Side-chain preferences of a minibinder against a mitochondrial translocase subunit

The target was a mitochondrial import inner membrane translocase subunit from Agaricineae.

Target sequence: MSDNLHFDQVTQKELTSFIEREQAQAKLHASIQRFTDLCWDKCMSSKPSTSLSRAEESCLVNCVERFLDSSLHMVKELENKRAQLSG

Starting minibinder sequence: HLTEEEVRKTLIFLSILKRILKRKQRRGEIILSEEAKESLREIVENSDDPEKIFVAHLLLTASGPPGDPEIEEAIDEEFEELEEQVEAEA

This is the structural model for those sequences.
């Protein structure tokens, strides 16, 4: 055990970094699932179907686009806030 | 562990998100100042909110000159990795 201390320390650091990335990826996946469900609930009001109708697809496209537009707006608000604090 | 239904819905969502992100990139709608990029990098590194991390990561990936083929390739690679991760959760 003690004679392999260097190996064990490097392995533990690599395992810790791997676990932290796995936890971040799990949180990322949960976020993607949450946004998927929000758009689906808004656009797909009844039984799931094997294919999307044109109306359902257009609704999903609009939902996703609004998500990105809101995200861009938030970034621009952060830019304005930083400029005020720096200025 | 995702159900097959959850995987299918998520892959459709990612496909749509990728198409819209690339369209906005080509139209020059995701051109960020260096101050905005720095703020997004701080979110990716320091935020506890995975929604903010995801959004910040996507915008950083797509930011830059409209139609830049290296940016389009980076978007494609990012979404391939996300899709593979979703399929692996099935």
């Amino acid at each position: 055990m003690s004679d392999n201390l260097h190996f064990d320390q490097v392995t533990q650091k690599e395992l810790t970094s791997f676990i932290e990335r796995e936890q971040a990826q799990a949180k990322l996946h949960a976020s993607i699932q949450r946004f998927t469900d929000l758009c689906w609930d808004k656009c797909m009001s009844s039984k799931p179907s094997t294919s999307l109708s044109r109306a359902e697809e257009s609704c999903l496209v609009n939902c996703v686009e609004r998500f990105l537009d809101s995200s861009l707006h938030m970034v621009k608000e952060l830019e304005n806030k930083r400029a005020q604090l720096s200025g | 562990h995702l159900t097959e239904e959850e995987v299918r819905k998520t892959l459709i969502f990612l496909s749509i998100l990728k198409r819209i992100l690339k369209r906005k990139q080509r139209r020059g709608e995701i051109i960020l100042s260096e101050e905005a990029k720095e703020s997004l990098r701080e979110i990716v590194e320091n935020s506890d909110d995975p929604e903010k991390i995801f959004v910040a990561h996507l915008l950083l990936t797509a930011s830059g000159p409209p139609g830049d083929p290296e940016i389009e390739e980076a978007i494609d690679e990012e979404f391939e990795e996300l899709e593979e991760q979703v399929e692996a959760e099935a």

All structures and outcomes described here were computed, and none was measured.

The first trial made the binder mutation Glu51→Leu, in a loop where the glutamate grazed target Ser31 and Phe35. The predicted effect was neutral, and the starting sequence remained the working design. Leucine packed against target Phe35 and Phe67, but losses along binder helix 1, including the salt bridge from Lys24 to target Glu65, may have offset this gain.

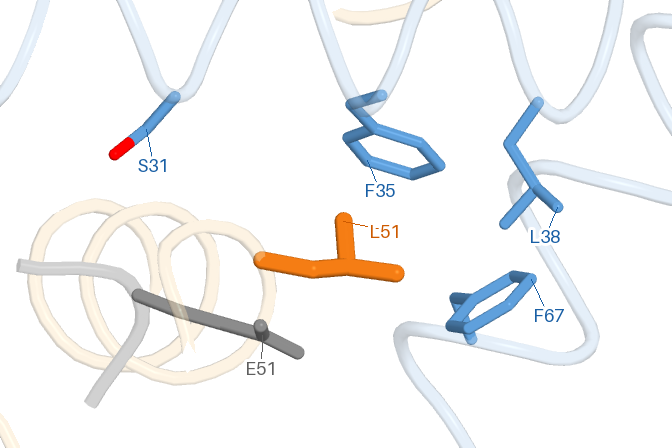
Glu51→Leu is shown with the old side chain in gray, the new one in orange, and target Ser31, Phe35, Leu38 and Phe67 in blue. Dashes in these pictures mark polar contacts in a single prediction; only those that persist from model to model count as bonds in the text.

Trial 2 introduced Leu17→Phe in helix 1, where leucine rested on target Val64 and Leu68. By the score, the variant was level with the working design. The ring met the same two residues, suggesting that extra bulk was tolerated but found nothing new to cover.

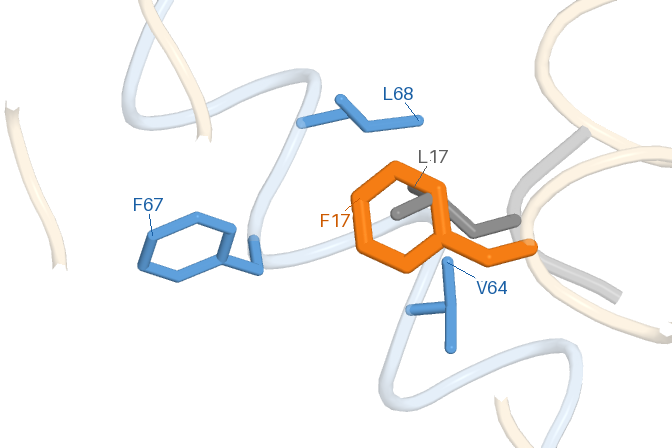
Leu17→Phe is shown beside target Val64, Phe67 and Leu68.

In trial 3, Ser33→His replaced a loop serine that hydrogen-bonded to target Glu79. The model rated binding about as likely as before. Histidine lay against Glu79 and bonded to it through the backbone, apparently exchanging one polar contact for an equivalent one.

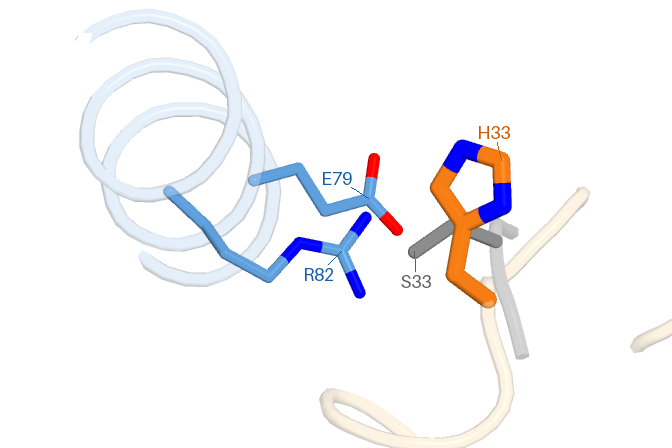
Ser33→His is shown near target Glu79 and Arg82.

Trial 4 combined Lys9→Gly, Arg23→Val and Ile30→Ala. In helix 1, Lys9 had packed against target Trp40 and Arg23 had formed a salt bridge with target Glu65, while the loop residue Ile30 only brushed target Leu72. The variant was a far poorer predicted binder and was discarded. The model could not place it reliably on the target, so no new contacts could be read. Lost packing, a lost charge pair and glycine's tendency to destabilize helices were all plausible causes, but their shares could not be separated.

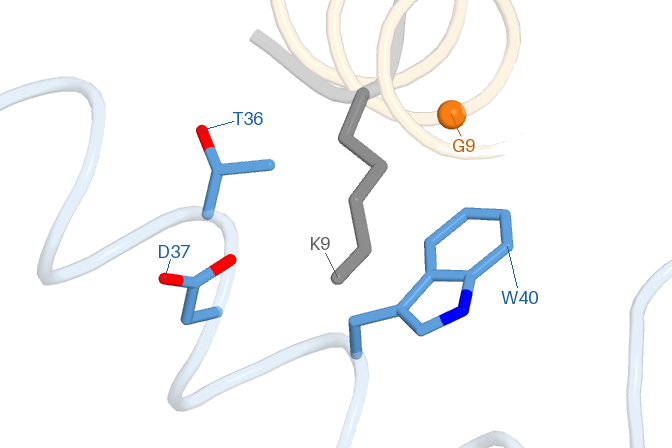
Lys9→Gly is shown with target Thr36, Asp37 and Trp40.

Trial 5 tested Ile30→Trp alone, enlarging the loop residue that lay at the edge of target Leu72. The predicted effect was negligible. Tryptophan reached target Leu68 and Leu72, but binder Leu59 lost its hold on Leu72, so the ring may have mostly taken over surface that was already covered.

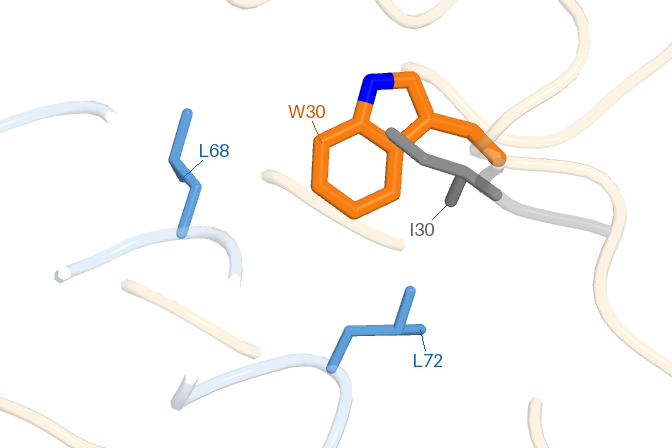
Ile30→Trp is shown beside target Leu68 and Leu72.

Lys9→Leu, Ile30→Met and Leu59→Val were made together in trial 6. Lys9 had lain on target Trp40, Ile30 near target Leu72, and Leu59, in helix 3, against target Ser71 and Leu72. This combination was inferior by the score and was dropped. Leu9 kept Trp40 and added target Pro48, but Met30 found no lasting partner and Val59 retained only Leu72. Binder Thr10 also lost its hydrogen bond to target Gln33, and binder Glu35 approached the like charge of target Glu79. These costs probably outweighed the new packing, although no single mutation could be blamed.

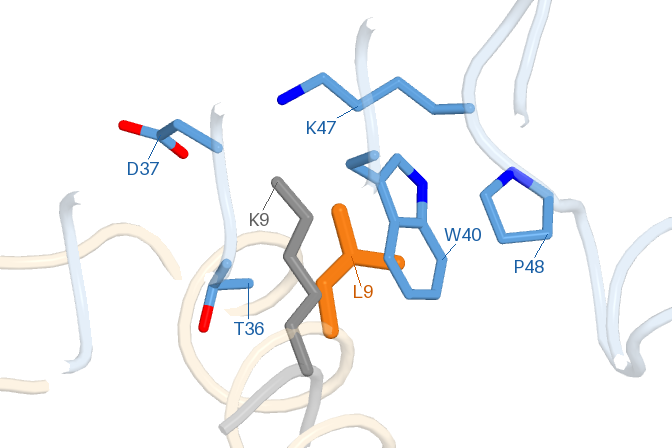
Lys9→Leu is shown among target Thr36, Asp37, Trp40, Lys47 and Pro48.

Trial 7 made Thr10→Ile in helix 1, removing a side chain that hydrogen-bonded to target Gln33. The result was an equally good predicted binder. Isoleucine packed against target Gln33 and Thr36, and this nonpolar contact, along with new polar pairs elsewhere, may have compensated for the missing bond.

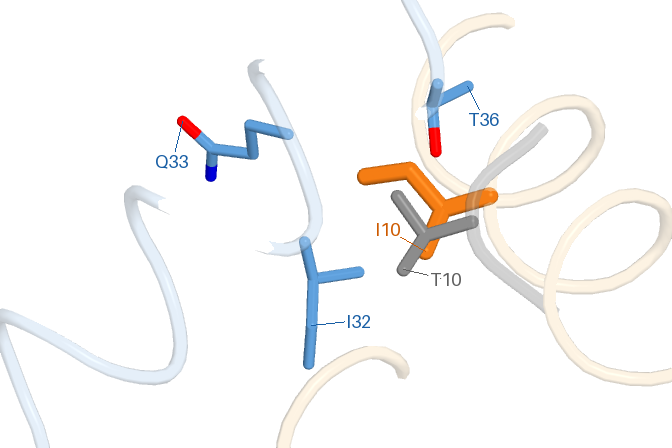
Thr10→Ile is shown with target Ile32, Gln33 and Thr36.

In trial 8, Glu89→His altered a helix 4 residue that leaned on target His29. The score hardly moved, leaving the starting sequence as the working design. Histidine kept the same contact, which suggested that a negative charge was unnecessary there.

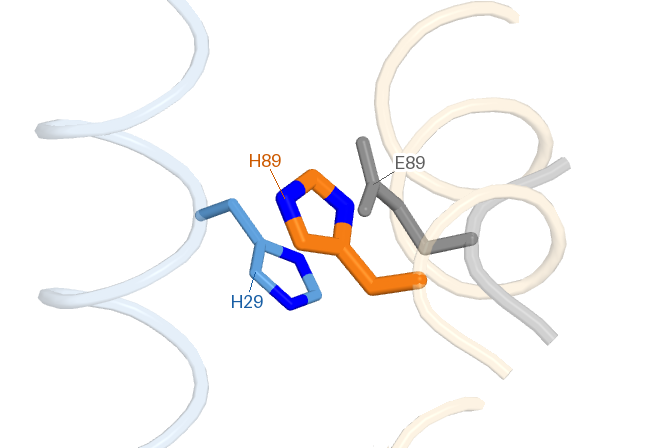
Glu89→His is shown next to target His29.

Trial 9 introduced Leu17→Val, shortening the helix 1 side chain that touched target Val64 and Leu68. The predicted effect was positive, and the variant became the working design. Valine contacted only Val64, and neighboring binder residues also shed some packing. Farther away, binder Asp48 gained a salt bridge to target Lys27, and binder Ile53 settled on target Lys27 and Leu28. Since phenylalanine had matched leucine, there was no simple trend with size. The short, branched valine may instead have allowed the binder to sit differently and engage a second patch.

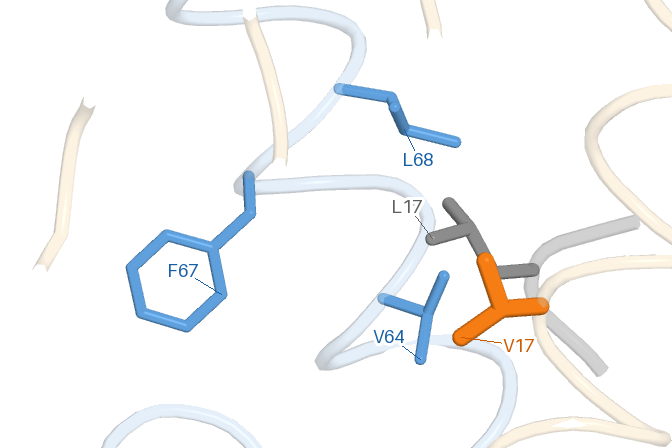
Leu17→Val is shown beside target Val64, Phe67 and Leu68.

One helical turn along, trial 10 made Ile20→Val, where isoleucine contacted target Val61, Val64 and Glu65. By the model, this variant was more likely to bind, and it was carried forward. Valine preserved all three contacts, and binder Lys9 gained packing on target Thr36. Removing a methylene group perhaps let the helices fit more closely, though the contacts offered little explanation.

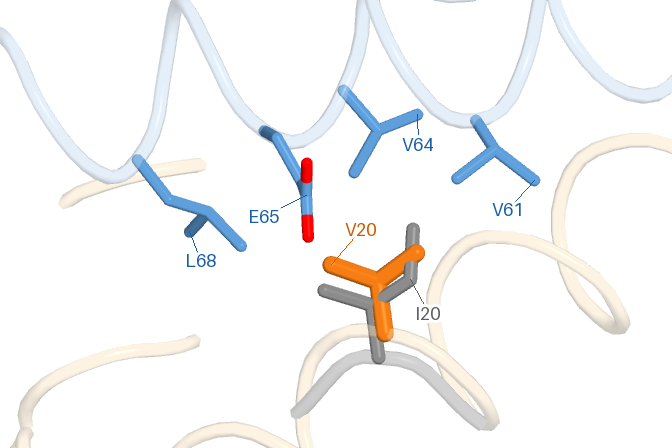
Ile20→Val is shown with target Val61, Val64, Glu65 and Leu68.

Trial 11 brought together Ser39→Ile, Glu51→Asp and Val55→Pro. In the working design, Ser39 of helix 2 scarcely reached target Arg82, Glu51 paired with target Arg34 and touched target Leu38, and Val55 of helix 3 lay against target Phe35, Phe67 and Leu68. The variant was superior by the score, and all three mutations were retained. Ile39 packed against target Val75, Leu78, Glu79 and Arg82, Asp51 kept the salt bridge, and Pro55 stayed on both phenylalanines. Binder Phe13 also reached target Phe67, while binder Ile43 and Lys52 met target Met74. Isoleucine plausibly covered nonpolar surface that serine had left open, and proline is often accommodated near the start of a helix, but the gain could be assigned only to the set.

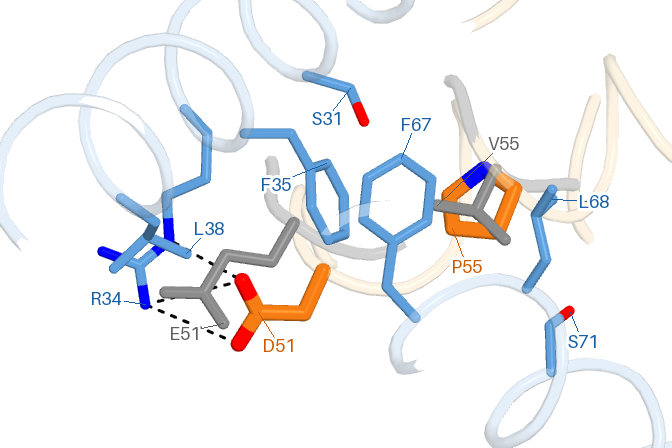
Val55→Pro and Glu51→Asp are shown with target residues including Arg34, Phe35, Leu38, Phe67 and Leu68.

In trial 12, Leu14→Ile changed a helix 1 residue in marginal contact with target Ile32. The predicted effect was neutral, and the mutation was not kept. Isoleucine was just as peripheral, which probably explained why the position of the branch mattered little.

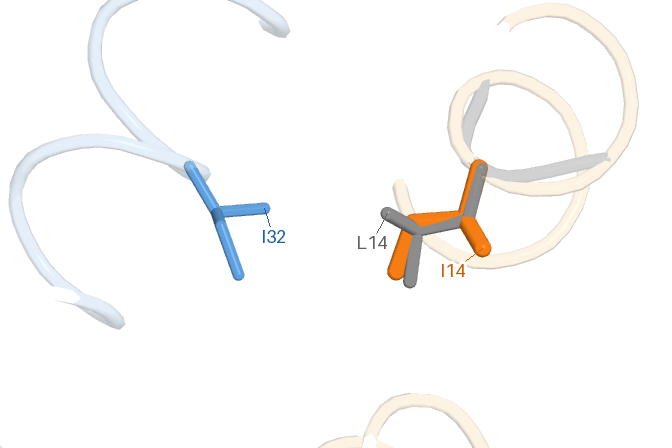
Leu14→Ile is shown near target Ile32.

Trial 13 placed Glu5→His early in helix 1, where glutamate skimmed target Pro48. The variant was neither a better nor a poorer predicted binder. Histidine made no persistent contact, consistent with a position at the rim of the interface.

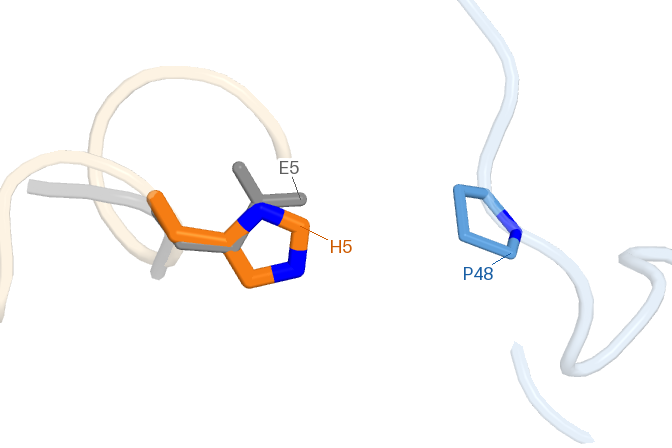
Glu5→His is shown near target Pro48.

Lys9→Arg followed in trial 14. The lysine lay across target Thr36 and Trp40 and formed a salt bridge with target Asp37. The score was essentially unchanged, and lysine stayed. Arginine kept the packing without the salt bridge, hinting that the long aliphatic stem mattered more than the charge pair.

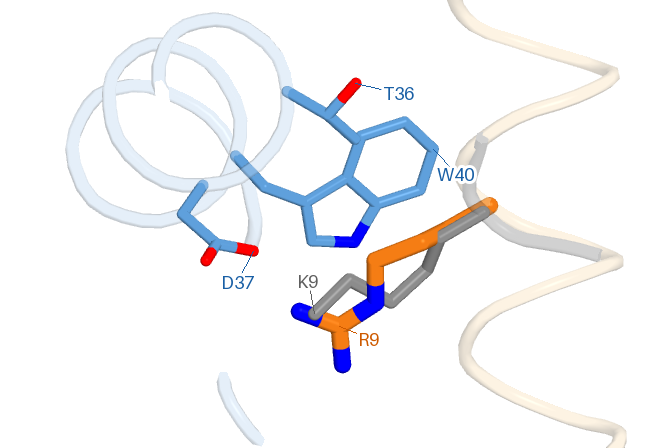
Lys9→Arg is shown with target Thr36, Asp37 and Trp40.

Trial 15 combined Thr3→Ser, Asp51→Glu and Glu89→Ala. The loop residue Thr3 had no regular partner, Asp51 paired with target Arg34, and Glu89 hydrogen-bonded to target His29. By the model, the variant was about as likely to bind as the working design. Ser3 and Ala89 made no stable contacts, while Glu51 maintained the salt bridge and packed against Arg34. Either acid therefore seemed to serve, and the bond to His29 appeared dispensable, unless opposing effects had cancelled.

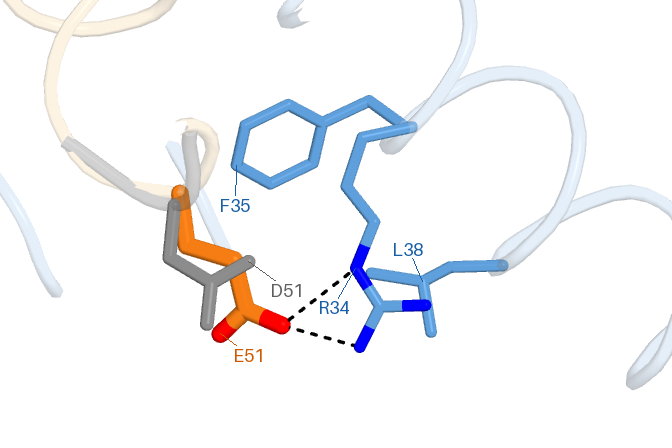
Asp51→Glu is shown beside target Arg34, Phe35 and Leu38.

Trial 16 used Glu89→Lys to reverse the charge of the residue bonded to target His29. The predicted effect was negligible. Lysine rested on His29 without the hydrogen bond, and binder Glu35 lost its salt bridge to target Arg82. Together with the histidine and alanine variants, this implied that binder position 89 was permissive.

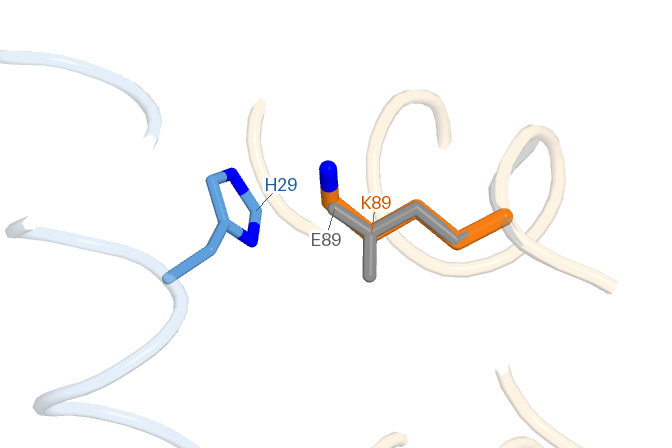
Glu89→Lys is shown next to target His29.

In trial 17, Ser47→Thr added a methyl group to a loop residue that lightly touched target Lys27. The two designs were comparable by the score. Threonine made the same faint contact, so the added group presumably buried little surface.

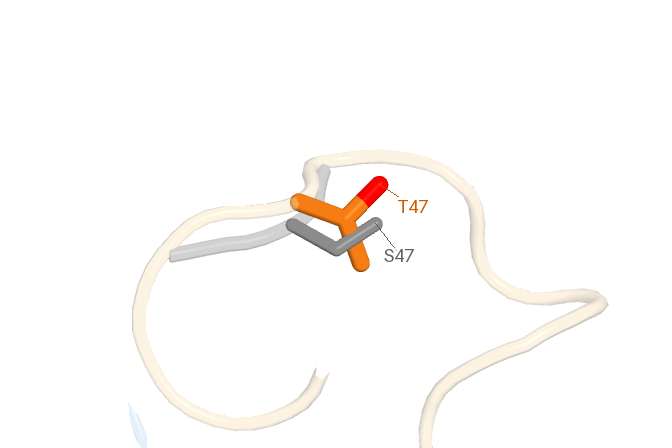
Ser47→Thr is shown with no target residue close enough to be drawn.

Trial 18 joined Val17→Leu with Ile53→Asp and His57→Trp, both in helix 3. Val17 had contacted target Val64, Ile53 had covered target Lys27, Leu28 and Ser31, and His57 had rested on Leu28. The variant was less likely to bind, by the model, and was set aside. Leu17 touched target Val64 and Phe67, and Trp57 remained on Leu28, but Asp53 kept only a tenuous contact with Lys27. Binder Phe54 also lost its backbone hydrogen bond to target Ser31 and its packing on Phe67. A carboxylate was probably ill suited to this nonpolar contact, yet the trial also undid the favorable Leu17→Val, so aspartate could not be held solely responsible.

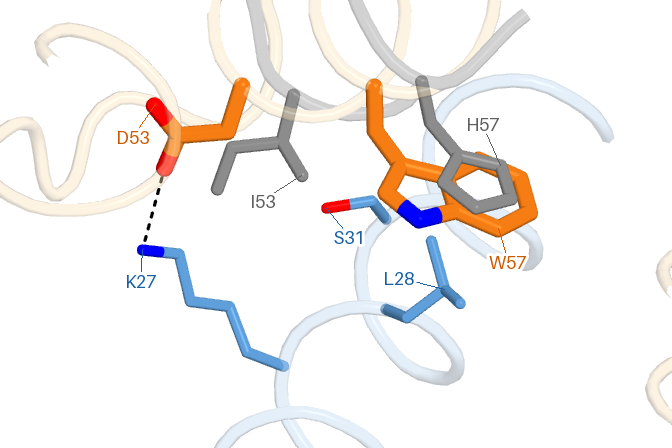
Ile53→Asp and His57→Trp are shown with target Lys27, Leu28 and Ser31.

Trial 19 made Leu40→Val in helix 2, where leucine sat against target Val75. The variant was a similar predicted binder, and the working design stood. Valine still reached Val75, which may have sufficed even though binder Ile39 and Ile43 lost some packing.

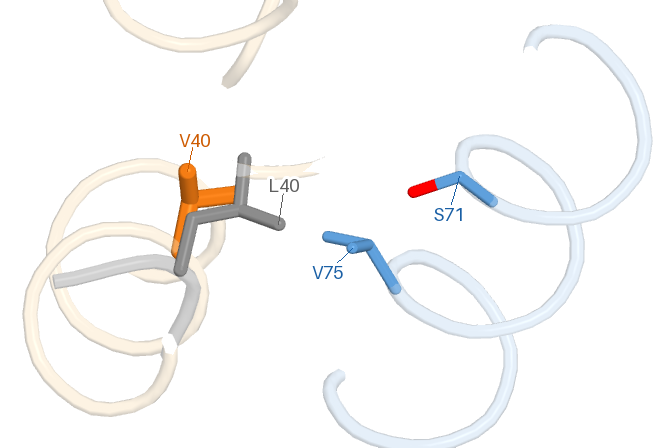
Leu40→Val is shown beside target Ser71 and Val75.

The best design overall was that of trial 11, carrying Leu17→Val, Ile20→Val, Ser39→Ile, Glu51→Asp and Val55→Pro. It was a far better predicted binder than the starting design, and its interface was modelled with confidence.

Final sequence: HLTEEEVRKTLIFLSIVKRVLKRKQRRGEIILSEEAKEILREIVENSDDPDKIFPAHLLLTASGPPGDPEIEEAIDEEFEELEEQVEAEA

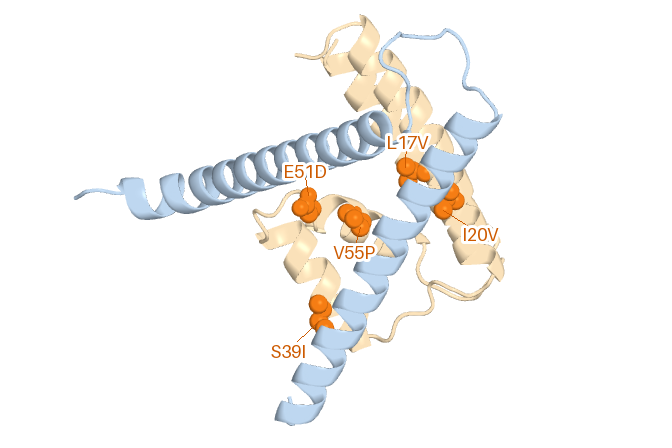
The final complex is shown with the target in pale blue, the binder in pale orange, and the side chains that differ from the start as orange spheres.

Taken together, the predictions favored a binder that covered the target's hydrophobic helical surface with closely fitting side chains. In helix 1, binder Phe13 lay among target Phe35, Val64 and Phe67, and valine was preferred at positions 17 and 20, facing target Val64. These were the only gains traced to single mutations. Binder Phe54 and Pro55 covered the same target phenylalanines, Ile53 lay on target Leu28, and Ile39 extended the interface to target Val75 and Leu78, although Ile39 and Pro55 were supported only as part of a group.

Around this core, the predictions favored a long basic side chain at binder position 9, over target Trp40, and an acid at position 51, opposite target Arg34. Binder Arg23 and Lys24 supplied positive charge beside target Glu65 and Asp69. The changes to avoid, each seen only in combination, were stripping back the side chains at binder positions 9 and 23, shortening Leu59, and placing an acid at position 53. Larger rings at positions 17 and 30, and substitutions at the rim positions 5, 47 and 89, brought no predicted benefit.